# Editing a minibinder against a CYTH domain-containing protein

The target is a CYTH domain-containing protein from Candidatus Amesbacteria.

Target sequence: MTEKEVSYKILRFDKLLSFLKDISRNVYKTNNITFQYFESDLVPHFYARLENIVDLDTKSEKKLLTFKYGFKTVGGVNIRKEKTTPISDPKFYIELFKFLGLKRKGSKHKLQYRFNIAKVDITVNKWKEMSPRIEVEANSVKNIKSFVNQIKDFVELENK

Starting binder: DDPFDRESFSEFIDIIRAFLRRLTAGESSSSSSKSSRRRRLISRIRRFLSRLESRFRRIFDDER

Modelled complex:
Amino acid sequence: MTEKEVSYKILRFDKLLSFLKDISRNVYKTNNITFQYFESDLVPHFYARLENIVDLDTKSEKKLLTFKYGFKTVGGVNIRKEKTTPISDPKFYIELFKFLGLKRKGSKHKLQYRFNIAKVDITVNKWKEMSPRIEVEANSVKNIKSFVNQIKDFVELENK
Amino acid sequence: DDPFDRESFSEFIDIIRAFLRRLTAGESSSSSSKSSRRRRLISRIRRFLSRLESRFRRIFDDER
């Protein structure tokens, strides 16, 4: 299934979030997500990420490992494979990354709100380390455009 | 003490093999500390994969 997605920087975070809570009638999910990133200085474009996701409504916790590692160029375009799997013991994988010679490149933290409104999946990410962003995803470009028009005053519509 | 699901283990090994292929295909330079680290890492990963293959041969029998 091919999903279509647009992403924008949020300029008026509190107003946008209030708008989304209102039109969703306060039906949304909230997650606290921490990332740790690891990269190789010997193998370009090899990347490992550990995620810790806490569902703030249920308090359930999920840990994920992502590798991005494909090293194929087709027509001047780099193609990379991605593999994400749930894990139980992040400390084991940190030792594995050291064994592979990967270097820790930092951590990121975000508070995430998830809404489903009019067949559009909306993700609001409030990062600690960078500007907040909204992602709008649907099977229909028409639905994405219709939703984006409702939020245009809260976001930066063109990446600069 | 095995942190992998059985279905994920084969995919994990394929990722390490892909890493090793790229590491081995890197530019040869005999004079830099980066070249020395590369050679040691290649050797370490090859020994690791060889030990895993010996222990978990049933996982590798169709992939070799």
């Amino acid at each position: 299934m091919t999903e279509k997605e647009v992403s924008y920087k949020i300029l008026r975070f509190d107003k946008l979030l209030s708008f989304l809570k209102d039109i969703s009638r306060n039906v949304y999910k909230t997650n606290n997500i921490t990332f740790q990133y690891f990269e190789s200085d010997l193998v370009p474009h090899f990347y490992a990420r550990l995620e810790n996701i806490v569902d703030l409504d249920t308090k359930s916790e999920k840990k994920l490992l992502t590798f991005k590692y494909g090293f194929k160029t087709v027509g001047g375009v780099n193609i990379r494979k991605e593999k994400t799997t749930p894990i139980s013991d992040p400390k084991f994988y940190i030792e594995l990354f050291k064994f592979l010679g990967l270097k820790r490149k930092g951590s990121k933290h975000k508070l995430q709100y998830r809404f489903n409104i009019a067949k559009v999946d909306i993700t609001v990410n409030k990062w600690k380390e960078m500007s907040p962003r909204i992602e709008v995803e649907a099977n229909s470009v028409k639905n994405i455009k219709s939703f984006v028009n409702q939020i245009k005053d809260f976001v930066e519509l063109e990446n600069k | 003490d095995d942190p992998f699901d059985r279905e994920s283990f084969s995919e994990f090994i394929d990722i390490i093999r892909a890493f090793l292929r790229r590491l081995t295909a890197g530019e040869s330079s005999s004079s830099s500390s980066k070249s020395s680290r590369r050679r040691r890492l290649i050797s370490r990963i090859r020994r690791f994969l060889s030990r895993l293959e010996s222990r978990f041969r049933r996982i590798f029998d169709d992939e070799r």

Every structure and binding outcome here comes from prediction, and none has been measured.

## F19L

The binder's Phe19, in helix 1, lies against the target's Ser40, Val43, Phe46, Leu100 and Leu102. True or false: F19L strengthens predicted binding.

Prediction: False; binding gets much weaker. The variant has no reliable placement on the target. Leucine is hydrophobic too, but it probably cannot fill this broad, mostly nonpolar pocket as the larger, flat ring does.

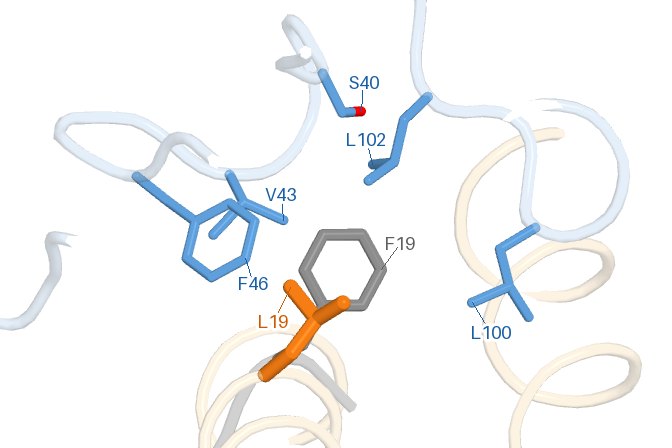
F19L beside the target's Ser40, Val43, Phe46, Leu100 and Leu102, with the old side chain gray, the new one orange and target residues blue. Dashes in these pictures mark polar contacts in a single prediction; some don't hold up in repeat predictions, and the text doesn't count them.

## D5S

The binder's Asp5 sits in the opening loop and has no lasting contact with the target. What's the binding outcome of D5S?

Prediction: No meaningful shift. Serine finds no partner either, which may be why losing the charge matters so little. The starting design remains the incumbent.

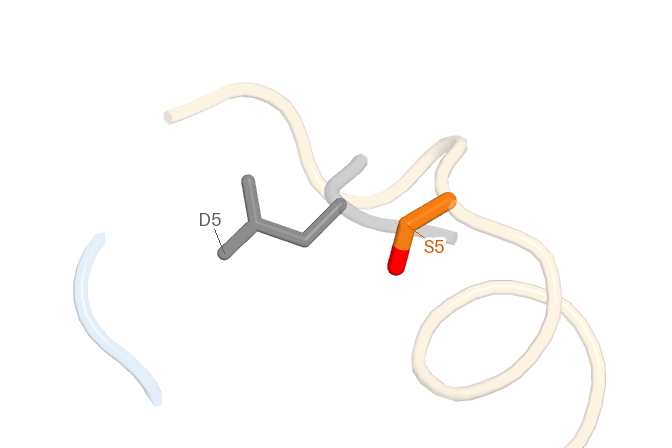
D5S, with no target residue near enough to draw.

## F12Y/L23S/L41F

In helix 1, Phe12 touches the target's Leu96, and Leu23 its Leu42 and Val43. In helix 2, Leu41 meets the target's Leu100. Imagine a binder that differs from the incumbent only by F12Y/L23S/L41F. How would its affinity compare?

Prediction: Far lower affinity, with no dependable binding position. Two edits bring hydroxyls to greasy contacts and the third adds bulk. Any could be costly, and this variant cannot separate them.

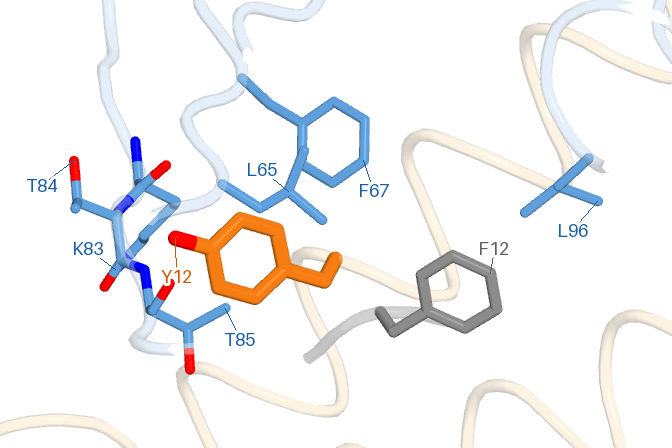
F12Y with the target's Leu65, Phe67, Lys83, Thr84, Thr85 and Leu96.

## F19I/R38Q/L41I

Phe19 occupies its pocket around the target's Phe46, while in helix 2, Arg38 grazes the target's Leu42 and Leu41 touches its Leu100. What does F19I/R38Q/L41I do to the strength of the complex?

Prediction: It weakens it greatly, leaving the binder's position uncertain. Since leucine alone is so costly at position 19, isoleucine there is a natural suspect, though the other edits may contribute.

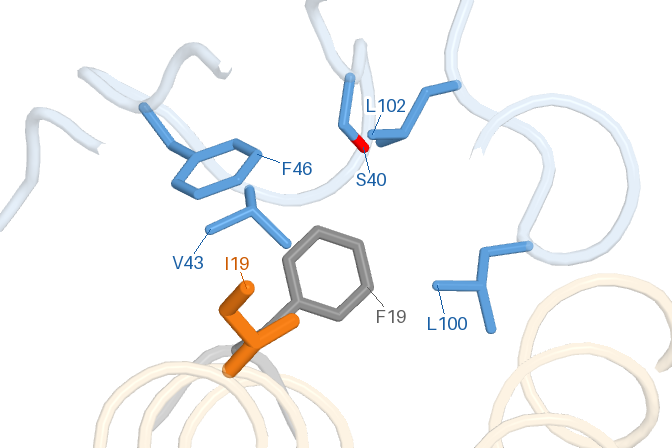
F19I with the target's Ser40, Val43, Phe46, Leu100 and Leu102.

## E11R/F19H/L23W

Along helix 1, Glu11 forms a salt bridge with the target's Lys83, Phe19 fills its pocket, and Leu23 rests on the target's Leu42 and Val43. True or false: E11R/F19H/L23W strengthens predicted binding.

Prediction: False; binding gets far weaker, and no trustworthy arrangement emerges. Arginine would face a like charge, histidine offers a smaller, polar ring to a greasy pocket, and tryptophan may crowd its neighbors. Their separate costs are unknown.

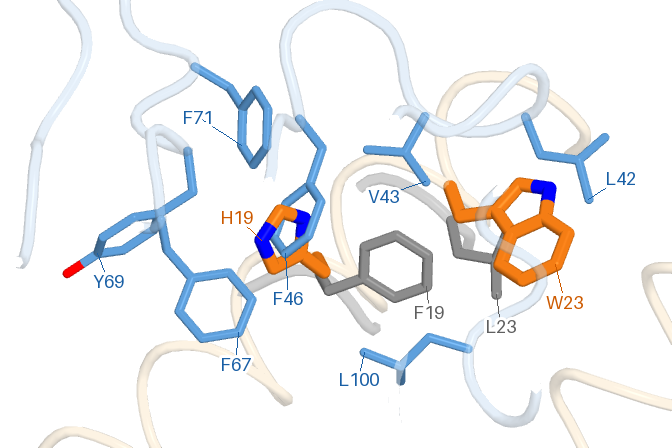
F19H and L23W laid onto the earlier design's pose, near the target's Leu42, Val43, Phe46, Phe67, Tyr69, Phe71 and Leu100.

## D2P

Asp2, in the binder's opening loop, makes no consistent contact with the target. What's the binding outcome of D2P?

Prediction: Essentially no change, so the edit is not kept. Proline does not engage the target either. Elsewhere, the binder's Arg22 gains a hydrogen bond to the backbone of the target's Phe71, while the binder's Phe4 leaves the target's Tyr93. These shifts may offset each other.

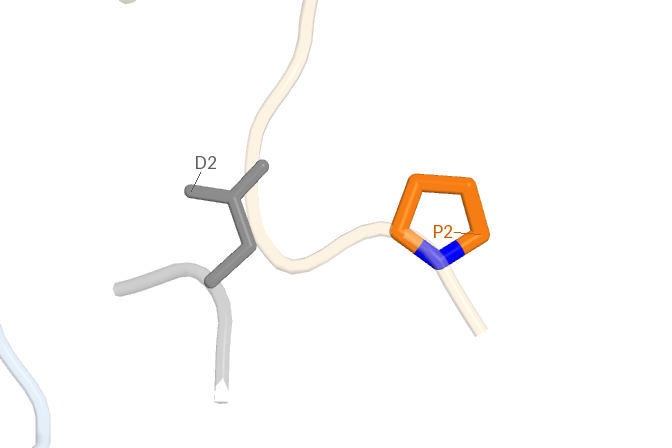
D2P with the old binder laid onto the new pose and no target residue near enough to draw.

## R37S

Arg37, in helix 2, forms a salt bridge with the target's Asp41 and leans on its Leu42. Imagine a binder that differs from the incumbent only by R37S. How would its affinity compare?

Prediction: Lower affinity. Serine keeps neither contact. This target loop seems to suit arginine, whose long stem can cover the leucine while its charged tip reaches the aspartate.

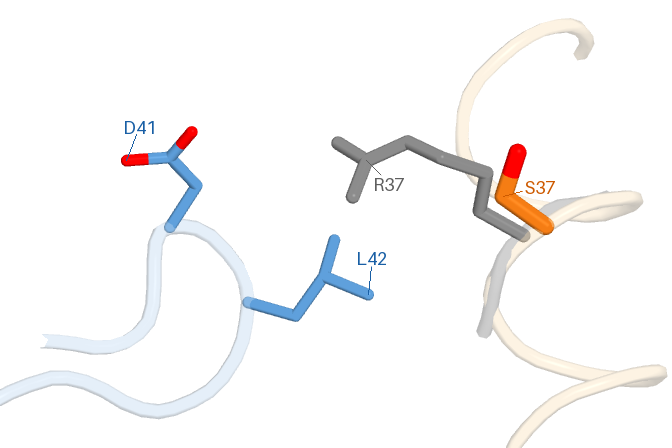
R37S with the target's Asp41 and Leu42.

## L41F

The binder's Leu41 lies against the target's Leu100. What does L41F, on its own, do to the strength of the complex?

Prediction: It weakens it severely, and the binder has no convincing placement. The space here probably fits leucine's shape too closely to admit a rigid ring. This edit alone could account for the loss with F12Y/L23S/L41F, so that variant says little about its other edits.

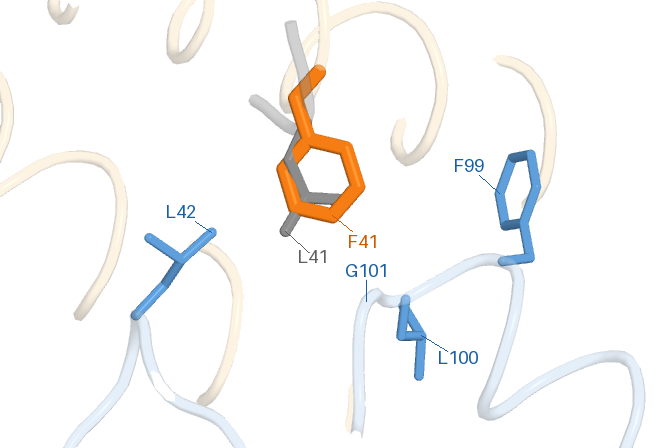
L41F with the target's Leu42, Phe99, Leu100 and Gly101.

## F12L

Phe12, in helix 1, touches the target's Leu96. True or false: F12L strengthens predicted binding.

Prediction: True, binding improves, and this variant becomes the incumbent. Leu12 keeps the contact with Leu96 and adds the target's Phe67, while the binder's Ile16 now reaches Leu96 too. A smaller nonpolar side chain may let the helix settle more snugly here.

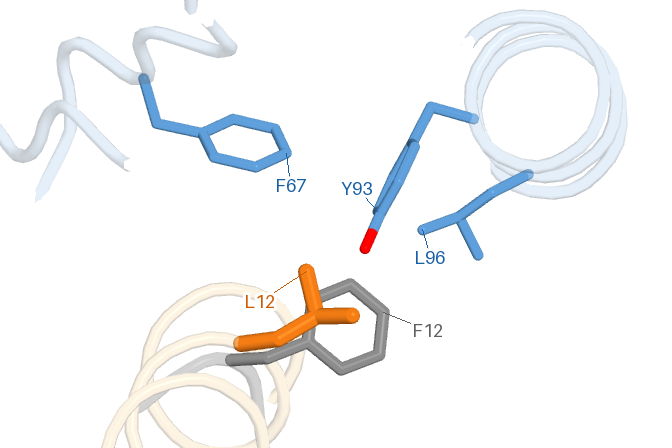
F12L with the target's Phe67, Tyr93 and Leu96.

## D2P/F4D/R22Q

In the incumbent, neither Asp2 nor Phe4 of the opening loop holds a lasting target contact. Arg22, in helix 1, touches the target's Val43. What's the binding outcome of D2P/F4D/R22Q?

Prediction: An improvement, and all three edits are carried forward. Pro2 meets the target's Phe92, while Asp4 stays unengaged. Gln22 keeps Val43, adds the target's Gly70 and hydrogen-bonds to the backbone of its Phe71. The binder's Arg38 also gains a hydrogen bond to the backbone of the target's Leu42.

Proline offers Phe92 a nonpolar ring, and glutamine's amide suits an exposed backbone. D2P alone was neutral in the starting design, however, and no single edit can take the credit.

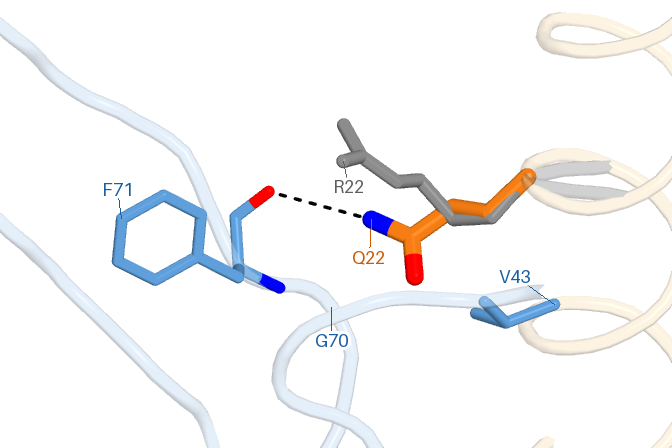
R22Q with the target's Val43, Gly70 and Phe71.

## D1E

The binder's first residue, Asp1, only brushes the target's Phe92. Imagine a binder that differs from the incumbent only by D1E. How would its affinity compare?

Prediction: Comparable affinity, and the incumbent stays. Glu1 skims the target's Asp89 and Phe92. A longer side chain with the same charge apparently adds little at this loose end.

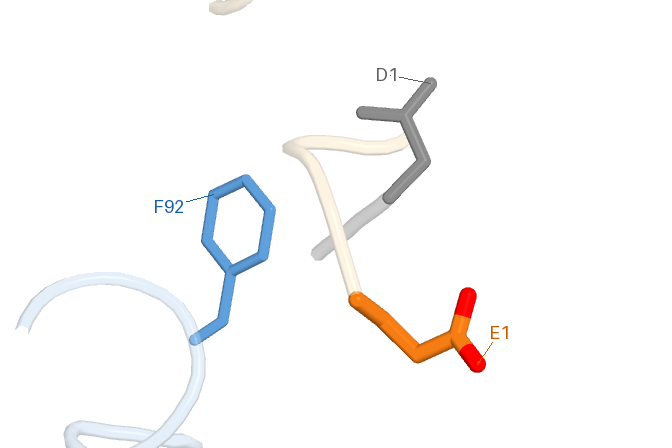
D1E with the target's Phe92.

## A18I

Ala18, in helix 1, touches the target's Tyr69. What does A18I do to the strength of the complex?

Prediction: It strengthens it, giving a new incumbent. Ile18 spans the target's Phe67, Tyr69 and Lys83, probably covering strand surface that alanine's methyl group leaves open.

Other contacts rearrange. The binder's Leu12 trades the target's Phe67 and Leu96 for Phe92, and its Ile15 leaves the target's Phe46. The binder's Pro3 and Glu11 gain the target's Phe92 and Thr85, respectively. Some of the benefit may come from this reseating.

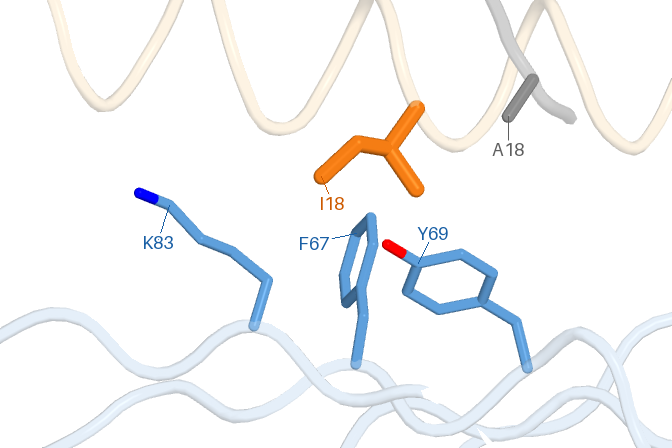
A18I with the target's Phe67, Tyr69 and Lys83.

## P3Y/I15F/I45W

Pro3, in the opening loop, touches the target's Phe92. Ile15, in helix 1, now nestles against the target's Leu65, Phe67 and Tyr93, and Ile45, in helix 2, meets its Leu100. True or false: P3Y/I15F/I45W strengthens predicted binding.

Prediction: False; binding gets much weaker, although the binder still docks. Tyr3 keeps Phe92, and Phe15 exchanges Tyr93 for the target's Lys83 and Thr85. Trp45 keeps Leu100 and hydrogen-bonds to its backbone. The binder's Phe48 gains the target's Leu96 and Leu100, but the binder's Ile16 loses Leu96.

These contacts do not readily explain so large a drop. The added rings may strain the fit.

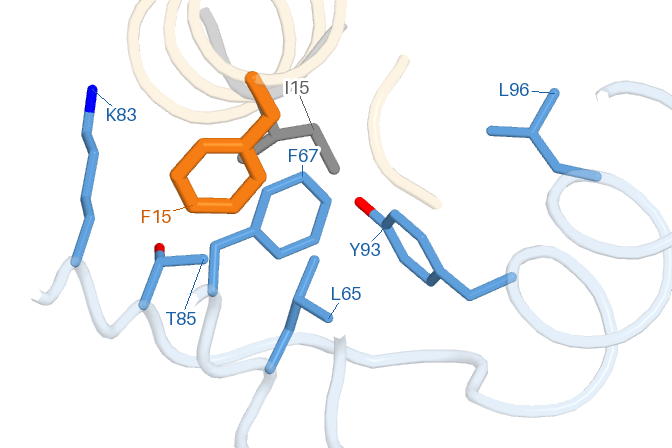
I15F with the target's Leu65, Phe67, Lys83, Thr85, Tyr93 and Leu96.

## P2L/L41V/I45R

The binder's Pro2 rests on the target's Phe92, and its Leu41 and Ile45 both touch the target's Leu100. What's the binding outcome of P2L/L41V/I45R?

Prediction: A large reduction, with no reliable docking. Valine is shorter than leucine and less suited to a helix, and arginine brings charge to a nonpolar contact. Together they may undo the hold on Leu100, though P2L cannot be cleared.

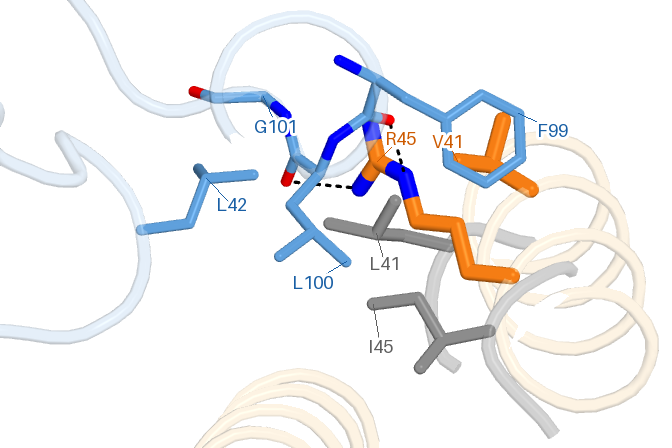
I45R and L41V with the target's Leu42, Phe99, Leu100 and Gly101.

## I15E/R37E/R44P

The binder's Ile15 contacts the target's Leu65, Phe67 and Tyr93, and its Arg37 pairs with the target's Asp41. Arg44, in helix 2, lies against the target's Phe99 and hydrogen-bonds to its backbone. Imagine a binder that differs from the incumbent only by I15E/R37E/R44P. How would its affinity compare?

Prediction: Much lower affinity, and no credible bound arrangement. Each edit has a plausible cost: Glu15 puts charge into a greasy patch, Glu37 would repel Asp41, and Pro44 is likely to disrupt the helix.

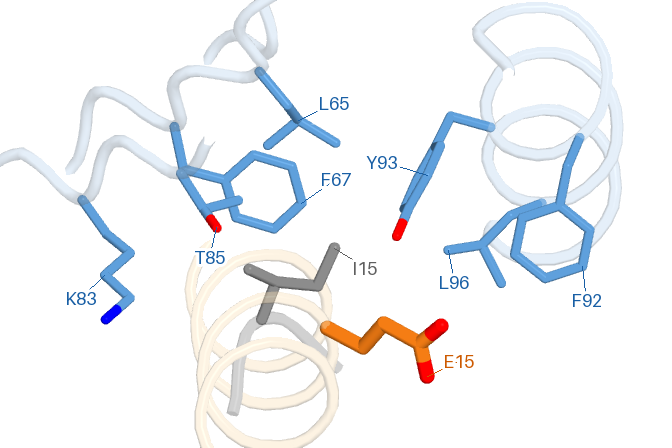
I15E laid onto the earlier design's pose, with the target's Leu65, Phe67, Lys83, Thr85, Phe92, Tyr93 and Leu96.

## D1Q/I16L/R38V

The binder's Asp1 now makes a backbone hydrogen bond with the target's Asp89, despite their like charges. Ile16 touches the target's Leu96, and Arg38 hydrogen-bonds to the backbone of the target's Leu42. What does D1Q/I16L/R38V do to the strength of the complex?

Prediction: It weakens it greatly. Gln1 only grazes the target's Asp89 and Phe92, Leu16 shifts to its Leu100, and Val38 scarcely reaches Leu42. The binder's Gln22 regains the target's Val43, but its Ile15 loses the target's Leu65 and Tyr93, and its Ile18 loses Phe67. Lost hydrogen bonds and a displaced helix 1 probably outweigh any relief of repulsion.

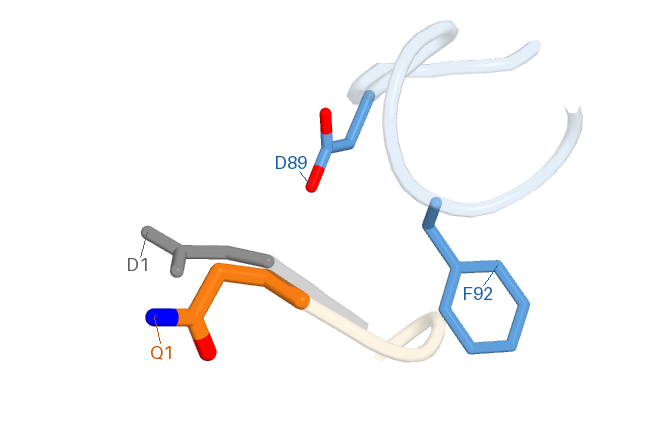
D1Q with the target's Asp89 and Phe92.

## The final design

The best design carries D2P/F4D/F12L/A18I/R22Q. It is predicted to bind far better than the start, with a confidently modelled interface.

Final sequence: DPPDDRESFSELIDIIRIFLRQLTAGESSSSSSKSSRRRRLISRIRRFLSRLESRFRRIFDDER

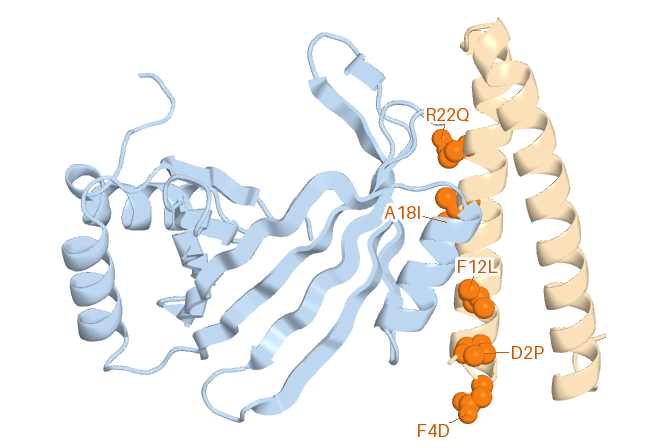
The whole final complex, with the target pale blue, the binder pale orange and the side chains that differ from the start as orange spheres.

## What this target wants from a binder

The predictions favor a nonpolar face of carefully sized side chains. On helix 1, they favor phenylalanine at 19 for the pocket around the target's Val43, Phe46, Leu100 and Leu102, leucine over phenylalanine at 12, and isoleucine over alanine at 18, against the target's Phe67 and Tyr69. On helix 2, they favor leucine at 41 against the target's Leu100, and arginine at 37 for its Asp41 and Leu42.

Other positions were changed only in groups, so the evidence is weaker. The best model keeps aliphatic side chains at binder positions 15, 16, 23 and 45, prolines at 2 and 3 against the target's Phe92, and glutamine at 22 beside its Tyr69. The binder's Glu11 pairs with the target's Lys83, and its Arg38 and Arg44 hold the target's backbone.

The predictions argue against shrinking the binder's Phe19, putting a ring at 41 or shortening Arg37. More tentatively, they disfavor charge in the nonpolar patches, reversed salt bridges, proline within helix 2 and several bulky rings added at once.